How does a small helical protein hold on to a surface that is part oily and part polar? On our target, a DUF1805 domain-containing protein from an unclassified Sporosarcina, strands display aliphatic and aromatic side chains beside loops with amides, charges and exposed backbone. A binder has to cover the first kind of surface without stranding the polar groups of the second.

The target sequence: MIDLKAIDIEGHIFFSALFELPKTTLIYVGNNKGYIMCSTLDIGQLNEKLEDSNVIAGIAVEVKTVDQLLEASLEAITYEAEELGIKKGMIGREALLKMV

The starting design, a 68-residue minibinder: SARMRRIEPRTMPEFRGTHGRLVAQLARRDPGLVESARFNYKRIYPILSLVLRELDEEEEAEEAAANN

Computed backbone of the complex, before any changes:
Amino acid sequence: MIDLKAIDIEGHIFFSALFELPKTTLIYVGNNKGYIMCSTLDIGQLNEKLEDSNVIAGIAVEVKTVDQLLEASLEAITYEAEELGIKKGMIGREALLKMV
Amino acid sequence: SARMRRIEPRTMPEFRGTHGRLVAQLARRDPGLVESARFNYKRIYPILSLVLRELDEEEEAEEAAANN
């Protein structure tokens, strides 16, 4: 199952994606500045294997739905996310609002 | 399959269909968001491809261990 939606958070539009894969669920919520996602990949893989060295991103663990990702504490963040005031432990919804 | 599941968008027709429905909905209600949706779709694709490749490598290792 794959679900893509536009969602509104405090008047700001984000794009969500959920992919039910054979052994895992990939979950993403983002806009043109950055995103948060579940922990299918870690921060090092985002920077090195995706060759996206300036990405604003955060990762939460143990989430299986978009709503869970929005309410989860971020366990890892990129340096660029930290520059926007995003911190470990911030809930995903609040982190996204730093990207507007 | 012996065919490499290299991370190829065309192996995900459901993703393309779902994205097309979202873009069509945005074009009717808020056409200014169509380009942002396309940008996010383009960004997700390499992430999805990397995850699928890692799942394939894990599955191949499990099959090799089971078969000896």
């Amino acid at each position: 199952m794959i679900d893509l939606k536009a969602i509104d958070i405090e008047g700001h539009i984000f794009f969500s994606a959920l992919f039910e894969l054979p052994k895992t669920t990939l979950i993403y919520v983002g806009n043109n500045k950055g995103y948060i996602m579940c922990s299918t990949l870690d921060i090092g893989q985002l920077n090195e294997k995706l060759e996206d060295s300036n990405v604003i991103a955060g990762i939460a663990v143990e989430v299986k739905t978009v709503d869970q990702l929005l309410e989860a504490s971020l366990e890892a963040i990129t340096y660029e996310a930290e520059e926007l005031g995003i911190k470990k432990g911030m809930i995903g919804r609040e982190a996204l609002l730093k990207m507007v | 399959s012996a065919r490499m599941r290299r991370i190829e968008p065309r192996t995900m027709p459901e993703f393309r269909g779902t994205h097309g429905r979202l873009v069509a909905q945005l074009a009717r209600r808020d056409p200014g968001l169509v380009e942002s949706a396309r940008f996010n779709y383009k960004r997700i694709y390499p992430i999805l491809s990397l995850v699928l490749r890692e799942l394939d490598e894990e599955e191949e290792a499990e099959e090799a261990a089971a078969n000896n």

Every structure and binding effect we discuss is computed, and none is measured. The binder meets the target with two helices. Mutations always refer to the binder, and each candidate is made from the running best, initially the starting design, and compared with it.

We begin with V51I+E54A, and predicted affinity is much lower. Both original side chains rest on target L41, with V51 also reaching target L26. Enlarging one and shortening the other may spoil that fit, but the variant has no reliable pose to inspect.

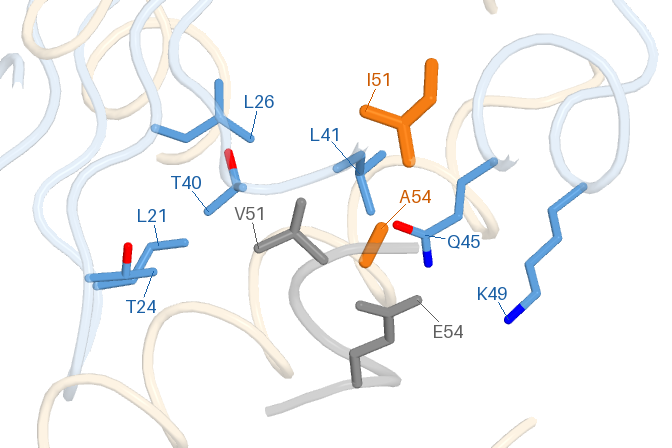
V51I+E54A overlaid on the earlier pose near target L26 and L41, with old side chains gray, new ones orange and target residues blue. These views use one predicted model apiece and draw its polar contacts as dashes; a bond that most other predictions lack is treated as absent in the text.

L26G+S36Y+F39Y is predicted to bind far more weakly. Binder S36 lies against target F15 and hydrogen-bonds to target N32, which binder F39 also touches. Its placement is uncertain, but tyrosine could crowd the serine's space, and glycine could loosen the first helix.

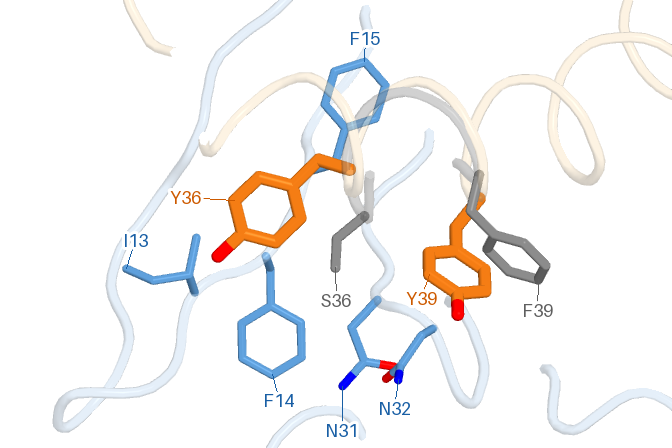
S36Y+F39Y near target F15 and N32.

With N40K+E54S, predicted affinity drops sharply. Binder N40 hydrogen-bonds to target Y28 and N32. An amide both donates and accepts, whereas lysine only donates, a possible cost that the unresolved pose cannot confirm.

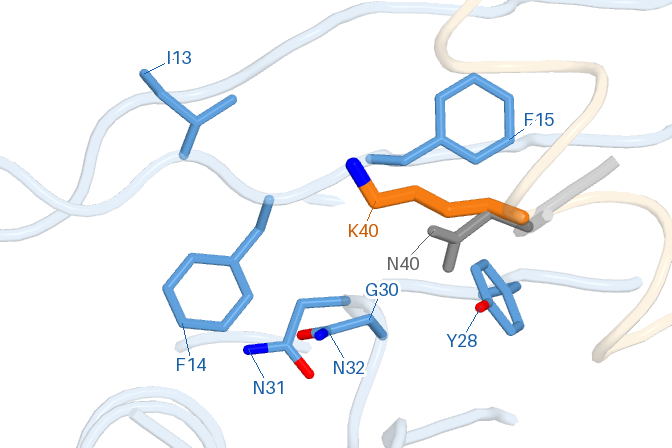
N40K beside target F15, Y28 and N32.

T18K+S36A+N40Q also has much lower predicted affinity, and no dependable pose. Glutamine keeps the amide at 40, but alanine removes the hydroxyl at 36, and lysine brings charge where threonine meets target L4. We cannot separate these effects.

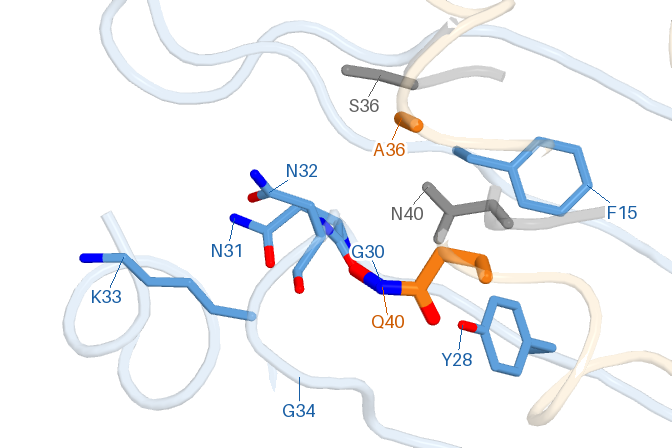
N40Q+S36A near target F15, Y28 and N32.

Next comes E14L+I44F, predicted to bind much more weakly. Binder E14 hydrogen-bonds to the backbone of target I2, and binder I44 nestles against target F19 and Y28. A ring may be too bulky there, though the new arrangement is unclear.

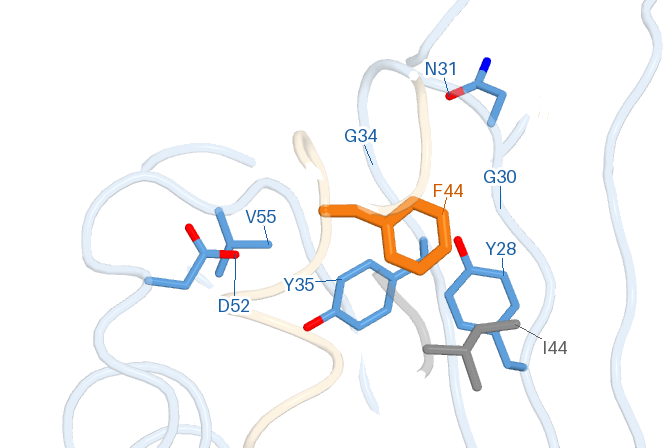
I44F superimposed on the earlier pose, near target Y28 and Y35.

For F15Y+A37G+L50F, predicted affinity is far lower. Binder F15 covers target I2, L4 and F19, binder A37 touches target F15, and binder L50 meets target K49. With no trustworthy pose, a buried hydroxyl, a floppier helix and added bulk all remain suspects.

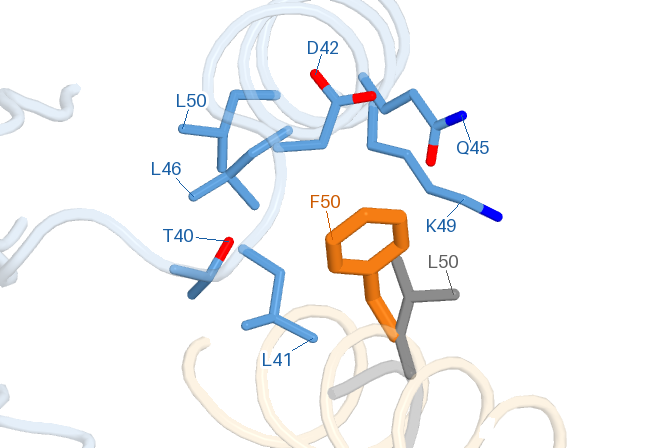
L50F near target L41 and K49.

E14L+L22Q lowers predicted affinity greatly. Leucine cannot make a side-chain hydrogen bond at 14, and glutamine puts a polar group where binder L22 leans on target L4 and K5. Either might matter, but the model cannot place this variant securely.

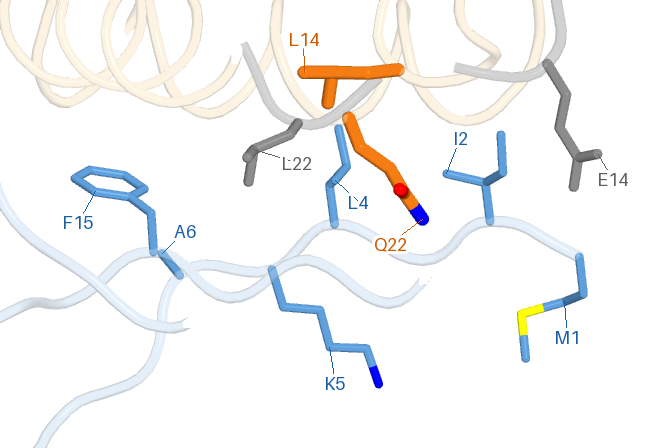
E14L+L22Q laid over the earlier pose, near target I2, L4 and K5.

The candidate E14Y+R43L is predicted to bind far more weakly. Binder R43 hydrogen-bonds to target Y28 and to the backbone of target N31, N32 and G34. The pose is doubtful, but leucine has no donors to offer that network.

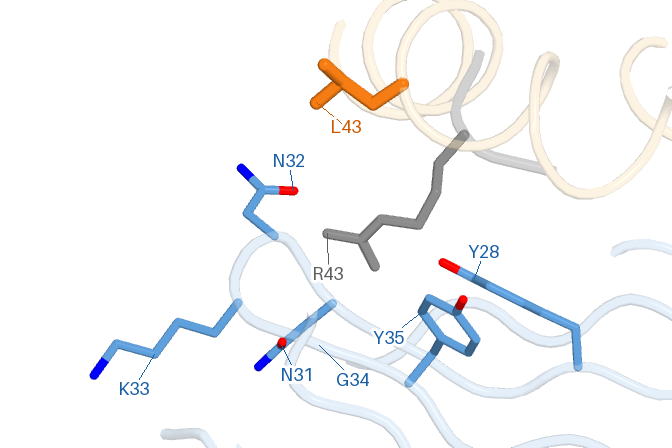
R43L overlaid on the earlier pose, beside target Y28, N31, N32 and G34.

R21E+R43L gives much lower predicted affinity too, again without a settled pose. Binder R21 has no lasting target contact, so suspicion falls on losing R43, although the charge reversal could contribute.

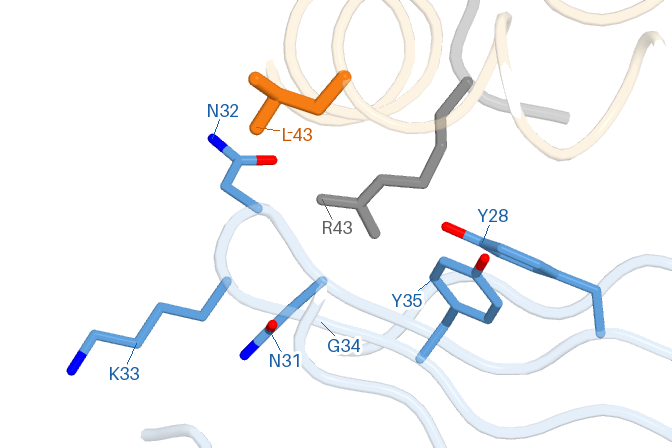
R43L set on the earlier pose, near target Y28, N32 and Y35.

With L50I+E62K, predicted affinity is lower. Binder E62 forms a salt bridge with target K23, which lysine would be expected to repel. Isoleucine also reshapes the side chain facing target K49, and the uncertain pose leaves both explanations open.

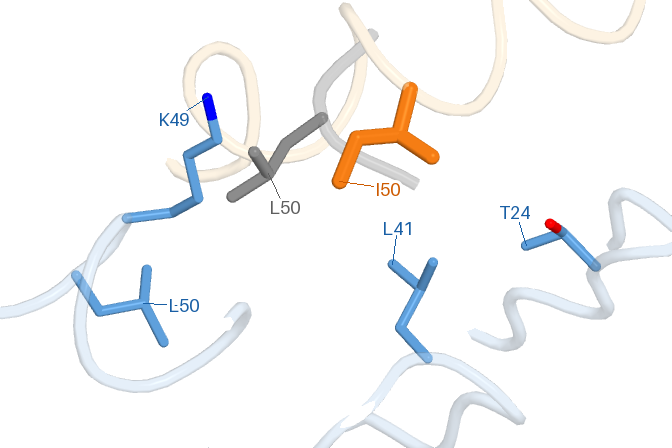
L50I near target L41 and K49.

F15R+F39S is predicted to bind much more weakly and finds no convincing placement. It removes the binder's rings from target I2, L4 and F19 and from target N32. Arginine is plausibly a poor partner for that first, greasy patch.

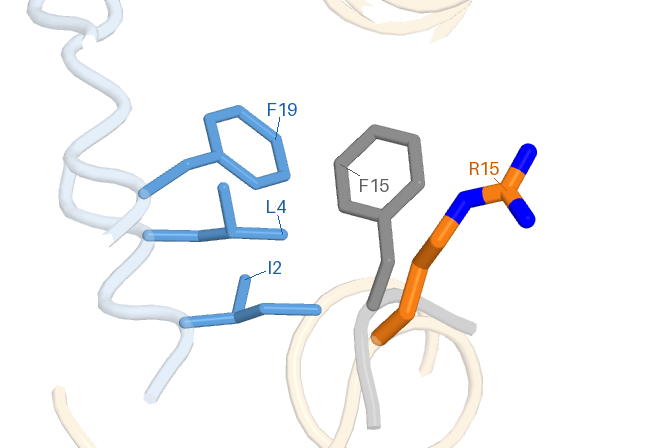
F15R with target I2, L4 and F19.

Now take N40Q+L52F: predicted affinity is much higher, and this becomes the running best. Binder Q40 keeps the hydrogen bonds to target Y28 and N32, while binder F52 takes over the contact with target L21. The first helix adjusts too, with T18 reaching target I2 and L22 trading target K5 for F15. A longer amide and a broader hydrophobe may fit better, but neither is tested alone. The earlier loss involving N40Q evidently depends on its companions.

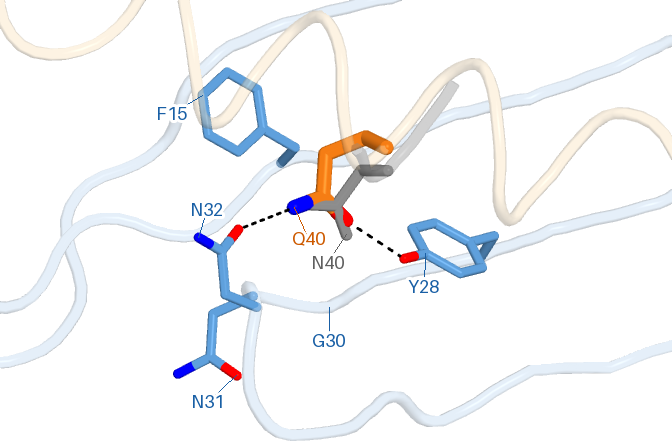
N40Q beside target F15, Y28 and N32.

On this background, F39I+L48S+E54H is predicted to bind far more weakly. Binder S48 gives up leucine's contacts with target F19 and L21, and I39 only grazes target N32. Binder H54 adds a contact with target D42, apparently too little to offset the lost packing.

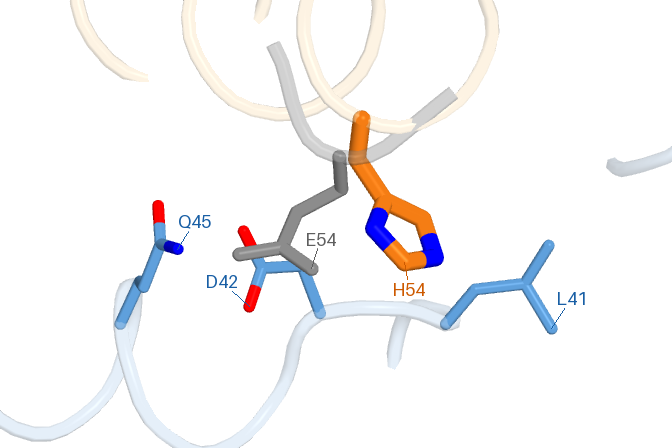
E54H near target L41 and D42.

T11V+E54R has higher predicted affinity and is carried forward as the running best. Binder V11 settles against target L21, which threonine only brushes. Binder R54 exchanges packing on target L41 for a hydrogen bond to the backbone of target T40. Both a nonpolar contact and a long-reaching donor could help.

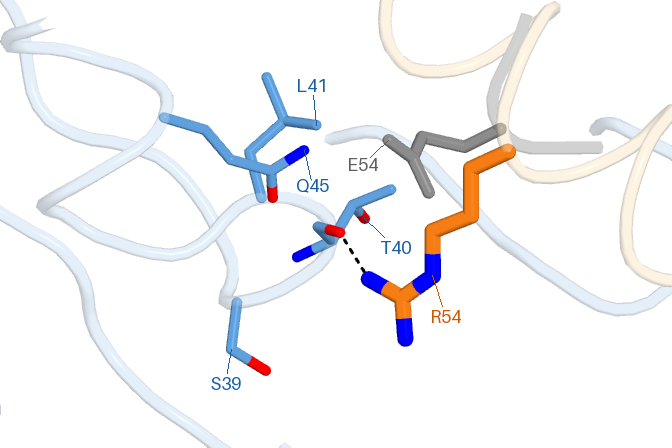
E54R near target T40, L41 and Q45.

For L48F+L50V+E62P, predicted affinity falls steeply, and the pose is unreliable. Binder L48 touches target F19, and binder L50 now spans target L41, K49 and L50. Resizing both may disrupt packing, while proline removes the salt bridge and may distort the helix.

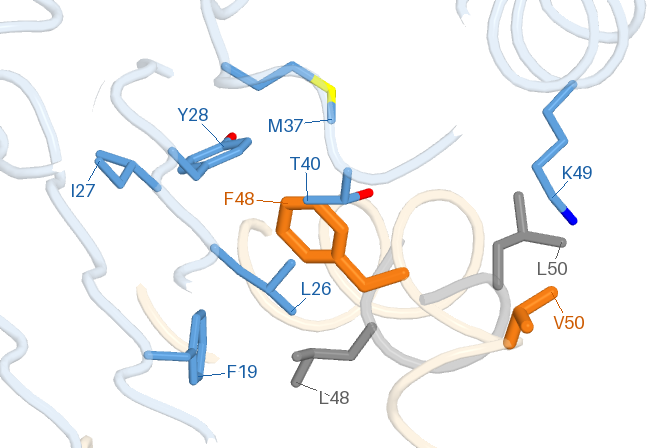
L48F+L50V near target F19, L26 and K49.

D30R+S36A is predicted to bind much more weakly. Binder D30 sits in a loop without a persistent target contact, and S36 rests on target F15. These contacts explain little, and the variant yields no credible pose.

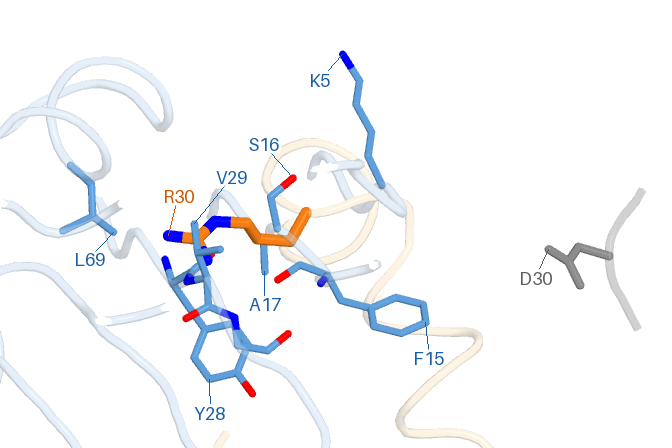
D30R overlaid on the earlier pose, near target K5 and F15.

With F39H+P46M+V51W, predicted affinity is lower. Binder H39 gains a hydrogen bond to target N32, W51 trades target T40 for L46, and M46 makes no stable contact. Meanwhile binder L50 leaves target L41 and binder E14 loses its backbone hydrogen bond, so the added bulk may shift the helices.

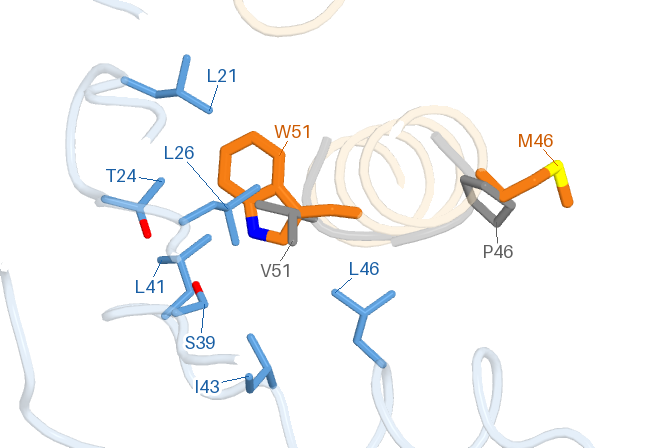
V51W+P46M near target L26, L41 and L46.

P9A+D30R+R53D is predicted to bind more tightly and becomes the running best. Binder A9 and D53 make no steady target contact, and R30 merely skims target I13. Elsewhere, binder M4 gains target P22 and binder L48 and F52 engage target L21, while V11 loses that contact and E14 its hydrogen bond. The effect seems indirect, perhaps through helix shape or charge. D30R has now appeared in both a loss and a gain, so its role is unclear.

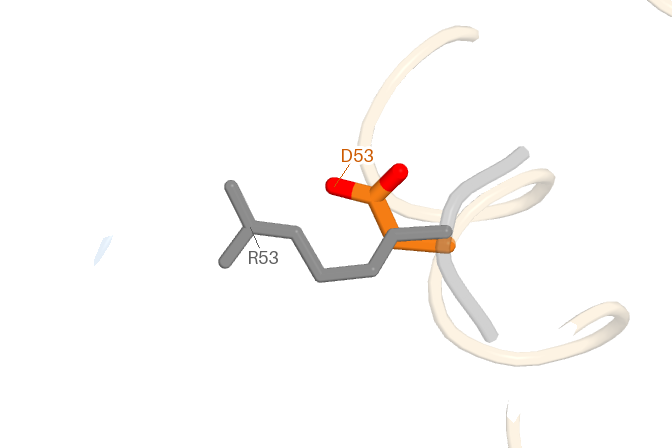
R53D, with no target residue close enough to be drawn.

R43F+R54P is predicted to bind far more weakly. Binder F43 touches target Y35 and V55 but forfeits arginine's hydrogen bonds. Binder P54 loses the bonds to target T40 and Q45 and may bend the helix. Nonpolar contact apparently cannot repay those losses.

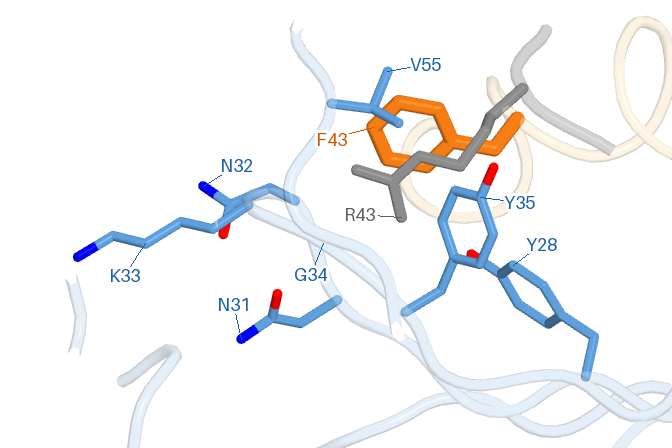
R43F among target Y28, N32, Y35 and V55.

The overall best therefore carries P9A+T11V+D30R+N40Q+L52F+R53D+E54R. It has a confidently modelled interface and much higher predicted affinity than the starting design.

Its sequence: SARMRRIEARVMPEFRGTHGRLVAQLARRRPGLVESARFQYKRIYPILSLVFDRLDEEEEAEEAAANN

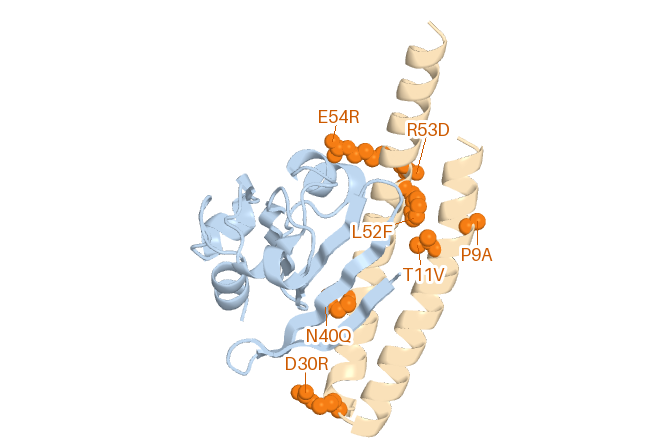
The final complex, with the target pale blue, the binder pale orange and side chains that differ from the start as orange spheres.

So what does this target want? Since mutations always come in groups, each preference is an inference. The predictions favor nonpolar cover for the strands: binder F15 and L22 on target L4, binder I44 and L48 on target F19, binder I47 and V51 on target L26, and binder F52 and L55 on target L21. They also favor keeping serine at binder position 36, phenylalanine at 39 and leucine at 50.

Around that core, they favor an amide at binder position 40, here glutamine, and arginine at 43, both bonding to target Y28 and the neighboring loop. Arginine at binder position 54 reaches target T40 and Q45, and glutamate at 62 pairs with target K23. The predictions argue against replacing binder R43 with a hydrophobe, putting polar groups at binder positions 15 or 48, enlarging 44, 48 or 51, and introducing glycine or proline at helical contact positions.